The target is the gamma subunit of urease from Jannaschia sp., possibly one domain of the full protein. The site is largely helical, with a hydrophobic surface bordered by charged side chains and loop residues.

Target sequence: MNLTPREKDKLLISLAAMVARGRLERGCKLNHPEAIALITDYVVEGARDGRAVADLMEAGAHVITADQCMDGIAAMIHDVQVEATFPDGTKLVTVHHPIR

The starting binder is a nanobody (VHH): QVQLQESGGGSVQAGGSLTLSCAASGYTDSIDIMGWFRQAPGKENEGVAAIDTEEDYPTYADSVKGRFTISRDNAKDTVYLRMNSLKPEDTAIYYCASIVYDEEKDEAEMYWGQGTQVTVSS

The two are predicted to dock like this:
């Protein structure tokens, strides 16, 4: 096997987020892995850009809305926790109630 | 048993073209996403292209947009990556991947193949 579990998760997020962005552009609703991936990718990219943890926690809850997701997805996802790499180190970012 | 088999890799001069293919087998559920990663020497894995199997809508990483085309043959459970205008920077092992959403577990599963080498000489 060429991938660690952490590397597998990153690749899954990358692919699912690419698809999710395409679906939103077309006005299609997101399923569960697409919604998680899009929020996670937003946080990961923001961390690489050096945005503050507090800013990402807040902004991450405004990446997608319940209308953009299939029925039930918003209620299913209580939190998204992302271990993200910032310029000054790795930090945990938690987005509470990310789909409103 | 779920399997993905890549083929079509090789060596080519800069500016050349290659087409990769990936055959999927052993799936009990419908595949939701098929796509390609690559890993260049000394670099992290990078998503290259992906396609939504329900609508066959392609998406691409910015680094390959306009040069690579992903497509799917639904009848054969096969995905293709046509790579044009290849650059030395495209040298990598290319992996086919699939994502299946398991409705009963409410979880996504990812599968990938063994990879195929693409080498682009300047």
């Amino acid at each position: 096997m060429n991938l660690t579990p952490r590397e597998k998760d990153k690749l899954l997020i990358s692919l699912a987020a690419m698809v999710a962005r395409g679906r939103l552009e077309r006005g299609c609703k997101l399923n569960h892995p697409e919604a998680i991936a899009l929020i996670t990718d937003y946080v990961v990219e923001g961390a690489r850009d050096g945005r503050a943890v507090a800013d990402l926690m807040e902004a991450g809850a405004h990446v997608i809305t319940a209308d953009q997701c299939m029925d039930g997805i918003a209620a299913m996802i209580h939190d998204v926790q992302v271990e993200a790499t910032f310029p000054d180190g790795t930090k945990l970012v938690t987005v509470h109630h990310p789909i409103r | 048993q779920v399997q993905l088999q890549e083929s079509g890799g090789g060596s080519v001069q800069a500016g050349g073209s290659l087409t990769l293919s990936c055959a999927a087998s052993g799936y009990t559920d419908s595949i939701d996403i098929m796509g390609w990663f690559r890993q260049a020497p000394g670099k992290e894995n990078e998503g290259v292209a992906a396609i939504d199997t329900e609508e066959d809508y392609p998406t691409y990483a910015d680094s390959v947009k306009g040069r690579f085309t992903i497509s799917r043959d639904n009848a054969k459970d096969t995905v293709y990556l046509r790579m044009n205008s290849l650059k030395p920077e495209d040298t990598a092992i290319y992996y086919c991947a699939s994502i299946v959403y398991d409705e009963e577990k409410d979880e996504a599963e990812m599968y990938w193949g063994q990879g195929t080498q693409v080498t682009v000489s300047s």

Residues are numbered sequentially along each chain, not by an antibody scheme. All structures and binding effects described here are computed, and none has been measured in a laboratory. Each mutant is compared with the baseline, the best design up to that point.

The first mutation, A97R in CDR3, is predicted to impair binding. Ala97 only grazes target Leu15, and with arginine the model finds no reliable placement for the nanobody. A long, charged side chain probably fits poorly beside this hydrophobic surface.

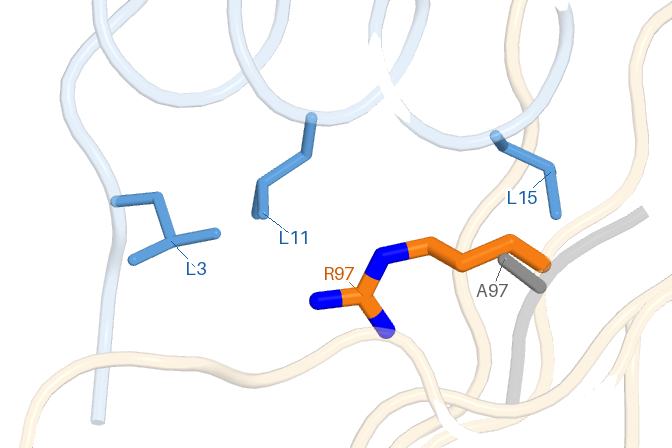
A97R near target Leu3, Leu11 and Leu15, with the old side chain in gray, the new one in orange and target residues in blue. Each close-up shows one of several predicted models, with close polar atoms joined by dashes; some don't hold up in repeat predictions, and the text doesn't count them.

With T59E in CDR2, predicted affinity rises sharply. Thr59 rests against target Met18 and Val19, whereas Glu59 keeps the Met18 contact and forms a salt bridge with target Arg26. Among other shifts, binder Glu44 gains a salt bridge with target Lys10. Better charge pairing plausibly accounts for the gain, and this mutant becomes the baseline.

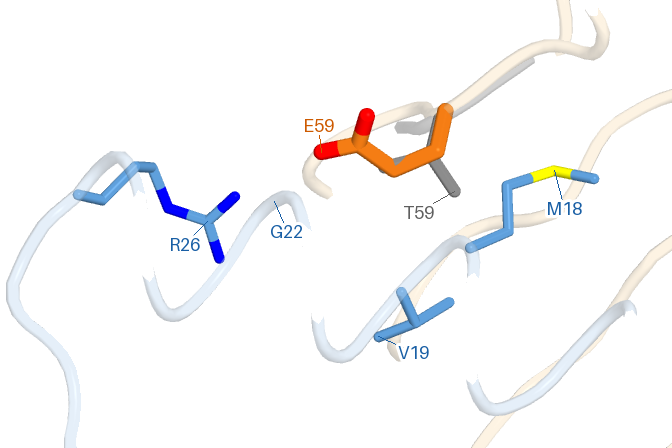
T59E with target Met18, Val19, Gly22 and Arg26.

A108G in CDR3 is predicted to diminish binding. Ala108 lies against target Leu12, which glycine scarcely reaches, and binder Tyr101 loses contact with target Glu34. Even one methyl group seems useful here, either as hydrophobic surface or as a restraint on the loop.

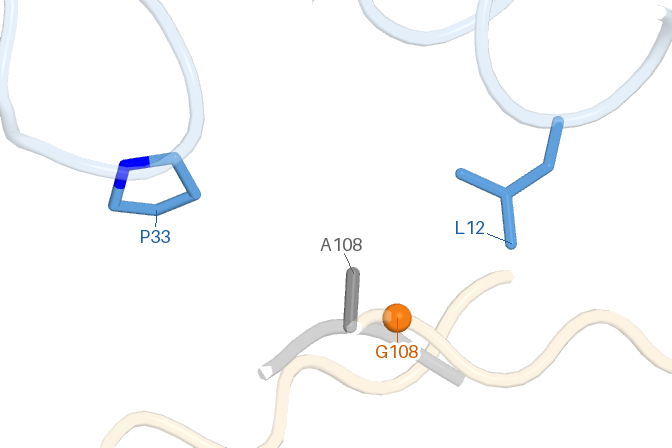
A108G with target Leu12 and Pro33.

The triple mutant E59Y, Y101R and A108T is much less likely to bind, by the model. Tyr59 contacts target Val19, Gly22 and Arg23, but offers target Arg26 a hydrogen bond in place of a salt bridge. In CDR3, Tyr101 lies against target Pro33 and Glu34, while Arg101 finds no stable partner. Thr108 still meets target Leu12. The lost charge pair and ring contacts are both plausible causes.

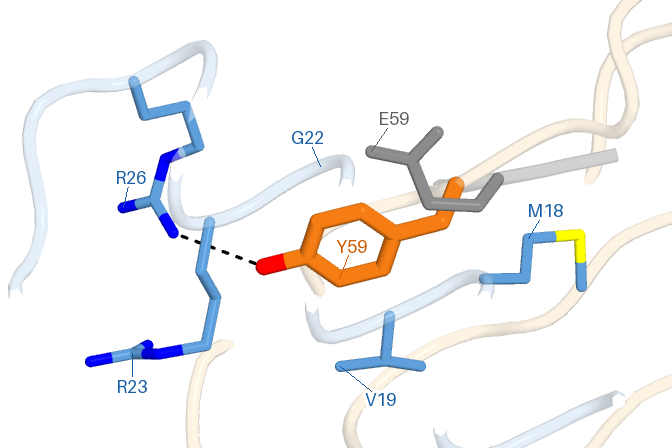
E59Y with target Met18, Val19, Gly22, Arg23 and Arg26.

Predicted affinity decreases when I99V, Y101W and E103D are combined in CDR3. Ile99 touches target Leu12 and Leu15, but valine reaches only Leu12. Trp101 keeps target Pro33 and loses Glu34, and Asp103 lacks the hydrogen bond from Glu103 to target Asn31. Each mutation removes a contact, so none can be singled out.

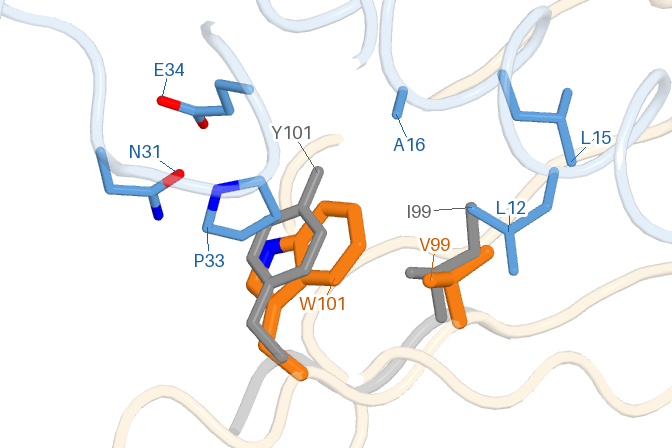
Y101W and I99V with target Leu12, Leu15, Pro33 and Glu34.

D106L in CDR3 leaves predicted affinity essentially unchanged. Leucine preserves the aspartate's contact with target His32 and adds target Met76, while binder Tyr101 loses target Glu34. The extra hydrophobic contact brings no evident net benefit, and the mutation is not kept.

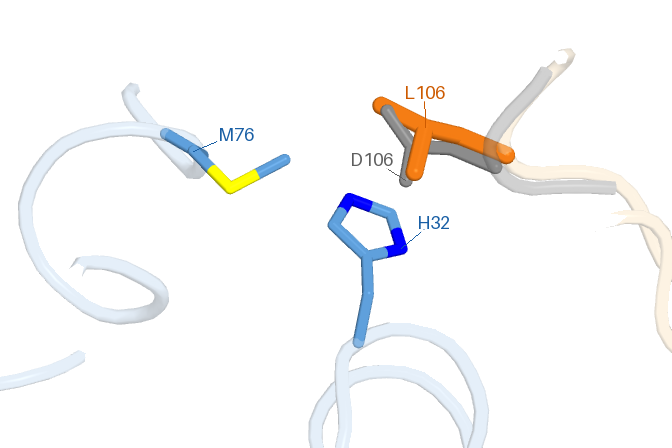
D106L with target His32 and Met76.

E54R in CDR2 has little effect on predicted binding. Glu54 forms a salt bridge with target Arg23, whereas Arg54 pairs with target Glu34 and sits against the like-charged Arg23. One charge pair appears to substitute for the other, and the baseline retains Glu54.

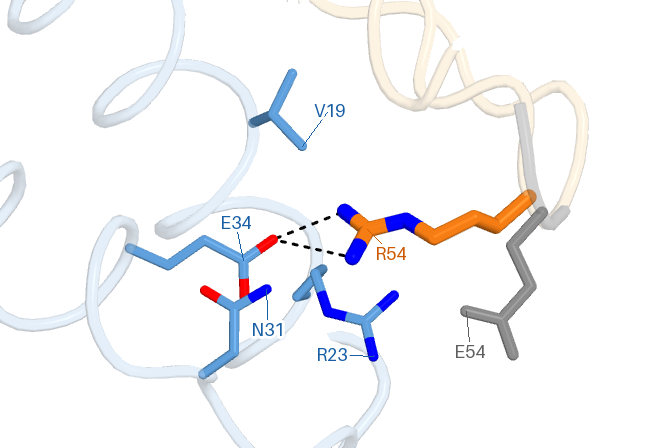
E54R with target Val19, Arg23, Asn31 and Glu34.

A50L in CDR2 is predicted to impair binding severely. Ala50 lies just within reach of target Leu15, Met18 and Val19, and the leucine mutant yields no dependable bound structure. Although these neighbors are hydrophobic, the space between the chains is probably too tight for leucine.

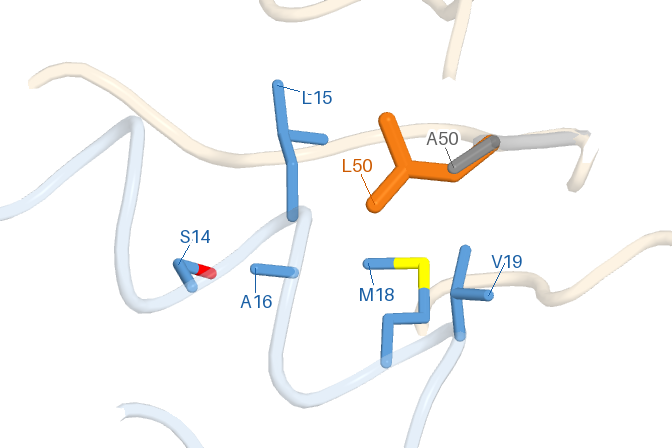
A50L laid onto the baseline pose, with target Leu15, Met18 and Val19.

Predicted affinity falls steeply with I99M. Isoleucine sits against target Leu12 and Leu15, but with methionine the model cannot place the binder with confidence. Hydrophobicity alone seems insufficient here, and the branched, less flexible shape of isoleucine may matter.

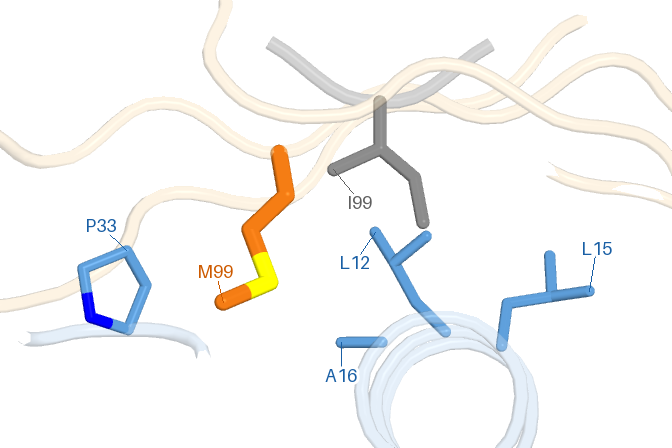
I99M with target Leu12, Leu15, Ala16 and Pro33.

The double mutant E103Q and D106M is about as likely to bind as the baseline, by the model. Gln103 only brushes target Asn31, to which Glu103 forms a hydrogen bond. Met106 keeps target His32 and adds Met76, while binder Tyr101 loses target Glu34. These changes may cancel or may each be minor, and neither mutation is carried forward.

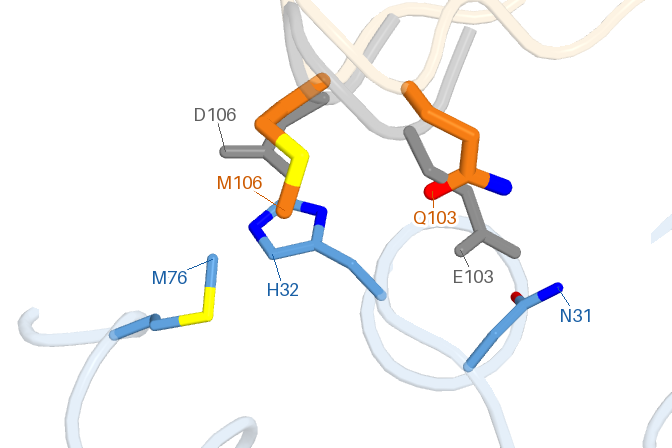
D106M and E103Q with target Asn31, His32 and Met76.

Together, E54R and D106G are predicted to improve binding. Position 54 again exchanges its salt bridge with target Arg23 for one with Glu34, and binder Glu55 now pairs with target Arg23. Where Asp106 leans on target His32, Gly106 makes a backbone hydrogen bond to it. Since E54R alone is neutral, the gain probably depends on glycine, alone or with Arg54, perhaps because it lets the backbone approach the target. Both mutations enter the baseline.

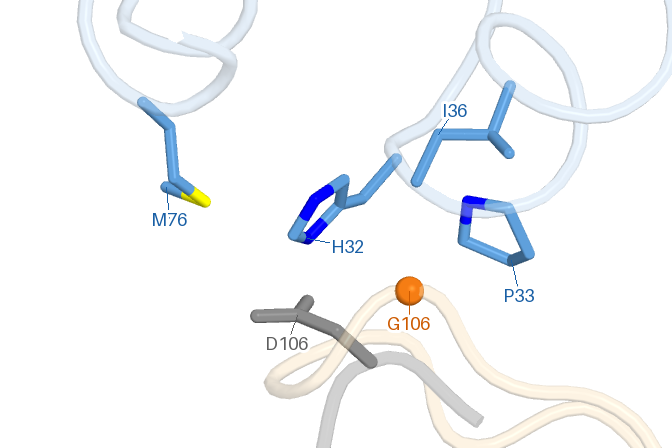
D106G with target His32, Pro33, Ile36 and Met76.

The combination of R54D, E55Q and G106W is predicted to diminish binding. Asp54 and Gln55 hold no lasting contacts, so the salt bridges from these positions to target Glu34, Arg23 and Arg26 disappear, although binder Asp52 gains one with target Arg26. Trp106 covers target His32 and Met76, but binder residues 103 and 106 lose their backbone hydrogen bonds to that histidine. Either set of losses could be responsible.

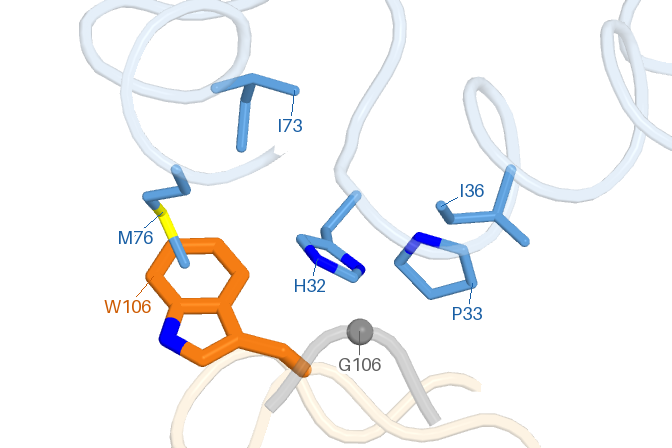
G106W with target His32, Pro33, Ile36, Ile73 and Met76.

With G106F alone, predicted affinity decreases. The ring contacts target His32 and Met76, but the backbone hydrogen bonds to His32 from binder residues 103, 104 and 106 all vanish. This suggests that the backbone network is worth more than added hydrophobic bulk.

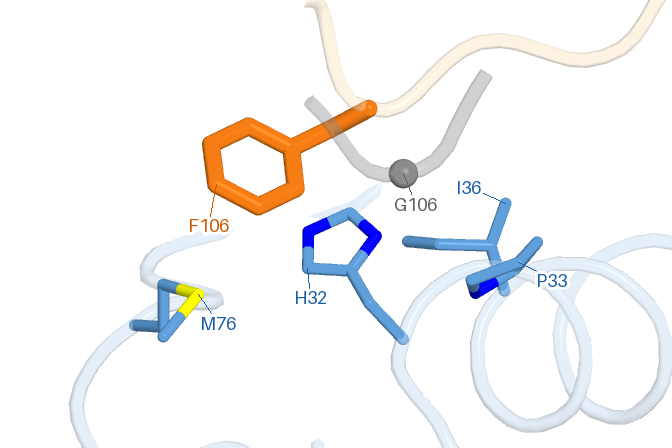
G106F with target His32, Pro33, Ile36 and Met76.

E59S with Y101R makes the nanobody far less likely to bind, by the model. Ser59 touches target Met18 and hydrogen bonds to its backbone, but lacks the salt bridge to target Arg26. Arg101 again fails to replace the tyrosine's contacts with target Pro33 and Glu34, and binder Glu103 loses its hydrogen bonds to target Asn31 and His32. Both mutants containing Arg101 fare badly, though both also alter position 59.

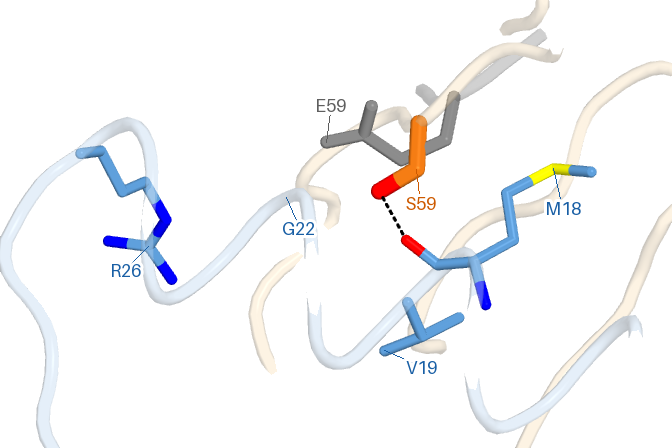
E59S with target Met18, Val19, Gly22 and Arg26.

Y101H and G106A are jointly predicted to impair binding greatly. His101 gives up target Glu34 and only skims Pro33, while Ala106 loses the backbone hydrogen bond to target His32. Binder Ile99 also parts from target Leu15, and binder Glu103 from target Asn31, suggesting that CDR3 as a whole sits less snugly.

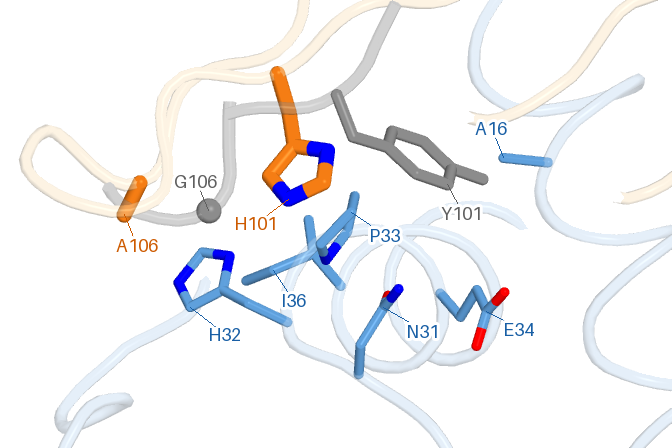
Y101H and G106A with target Asn31, His32, Pro33 and Glu34.

Predicted affinity falls markedly with E59D, Y101S and E107D. Asp59 contacts target Met18 and Val19 but, despite its charge, makes no salt bridge with Arg26, probably because it is too short. Ser101 meets target His32 instead of Pro33 and Glu34, and position 107 trades a marginal contact with target Pro33 for one with His32. The salt bridge from binder Arg54 to target Glu34 is also lost, so the damage may have several sources.

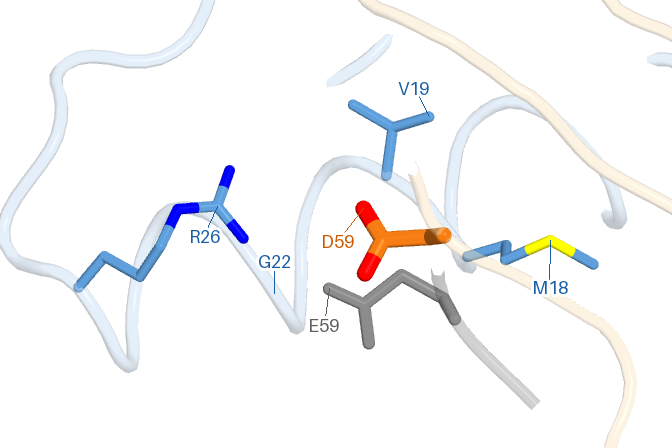
E59D with target Met18, Val19, Gly22 and Arg26.

The set E55D, E59T and Y101F is predicted to boost binding. Asp55 keeps the salt bridge to target Arg26 but not the one to Arg23. Thr59, the starting residue, retains target Met18 and gives up Arg26. Phe101 contacts target Pro33 and Glu34 as tyrosine does, so the hydroxyl appears dispensable. These direct contacts do not explain the gain. Elsewhere, binder Asp52 gains a salt bridge with target Arg26, possibly standing in for Glu59, and binder Arg54 and Tyr57 settle against target Arg23 and Gly22, respectively. All three mutations join the baseline, with their separate contributions unresolved.

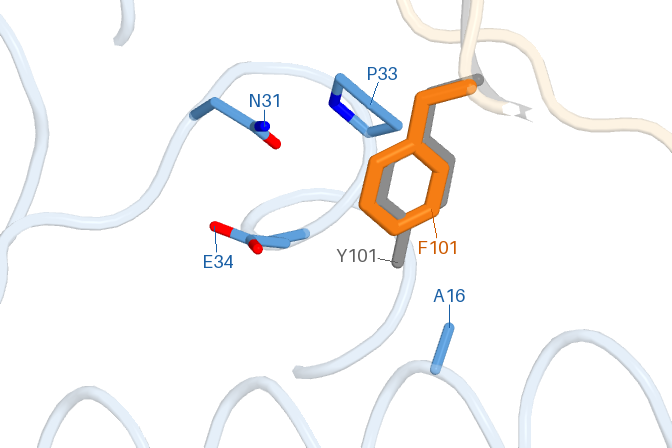
Y101F with target Ala16, Asn31, Pro33 and Glu34.

I99Y is predicted to diminish binding strongly. Tyrosine keeps the contacts with target Leu12 and Leu15 and adds hydrogen bonds to the backbone of target Leu11 and Leu12, while binder Phe37 loses target Leu3. The contacts hardly account for so large an effect, but the bulkier ring may strain the fit.

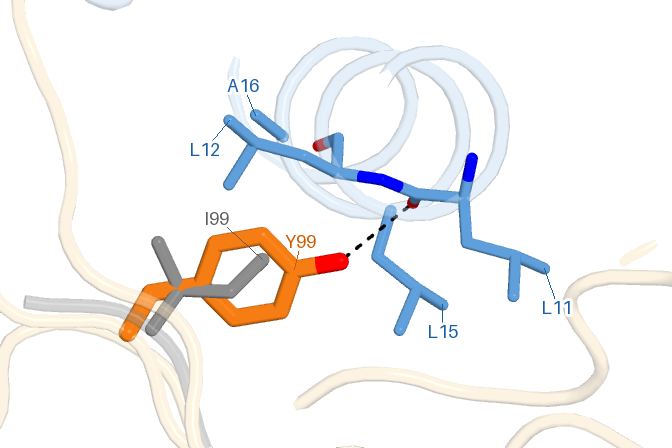
I99Y with target Leu11, Leu12, Leu15 and Ala16.

The best design carries E54R, E55D, Y101F and D106G relative to the start. Its predicted affinity is much higher, and its interface is modelled with confidence.

Final sequence: QVQLQESGGGSVQAGGSLTLSCAASGYTDSIDIMGWFRQAPGKENEGVAAIDTRDDYPTYADSVKGRFTISRDNAKDTVYLRMNSLKPEDTAIYYCASIVFDEEKGEAEMYWGQGTQVTVSS

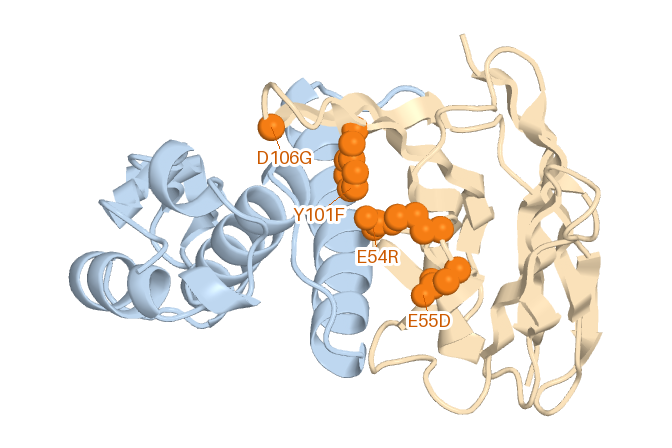
The final complex, with the target in pale blue, the binder in pale orange and side chains that differ from the start as orange spheres.

The predictions favor a binder that covers the target's hydrophobic surface with closely fitting side chains. Binder Ile99, Ala108 and Met110 gather around target Leu12, framework residues Phe37 and Trp112 meet target Leu3, and binder Ile33 lies on target Ala16 and Val19. Isoleucine is preferred at position 99 over methionine or tyrosine, and alanine is preferred over leucine at 50, arginine at 97 and glycine at 108.

Around this surface, the predictions favor acidic CDR2 residues that reach target Arg23 and Arg26, a role filled by Asp52 and Asp55 in the best design and shared by Glu59 in earlier baselines. Binder Arg54 pairs with target Glu34, while binder Glu44 and Glu109 pair with target Lys10 and Lys8, respectively. In CDR3, the preferred arrangement has phenylalanine or tyrosine at 101 against target Pro33 and Glu34, and glycine at 106 with the loop backbone hydrogen bonded to target His32. Bulk at 106 is best avoided once that network forms, and the other residues tried at 101 all accompany lower predicted affinity, though always alongside further mutations.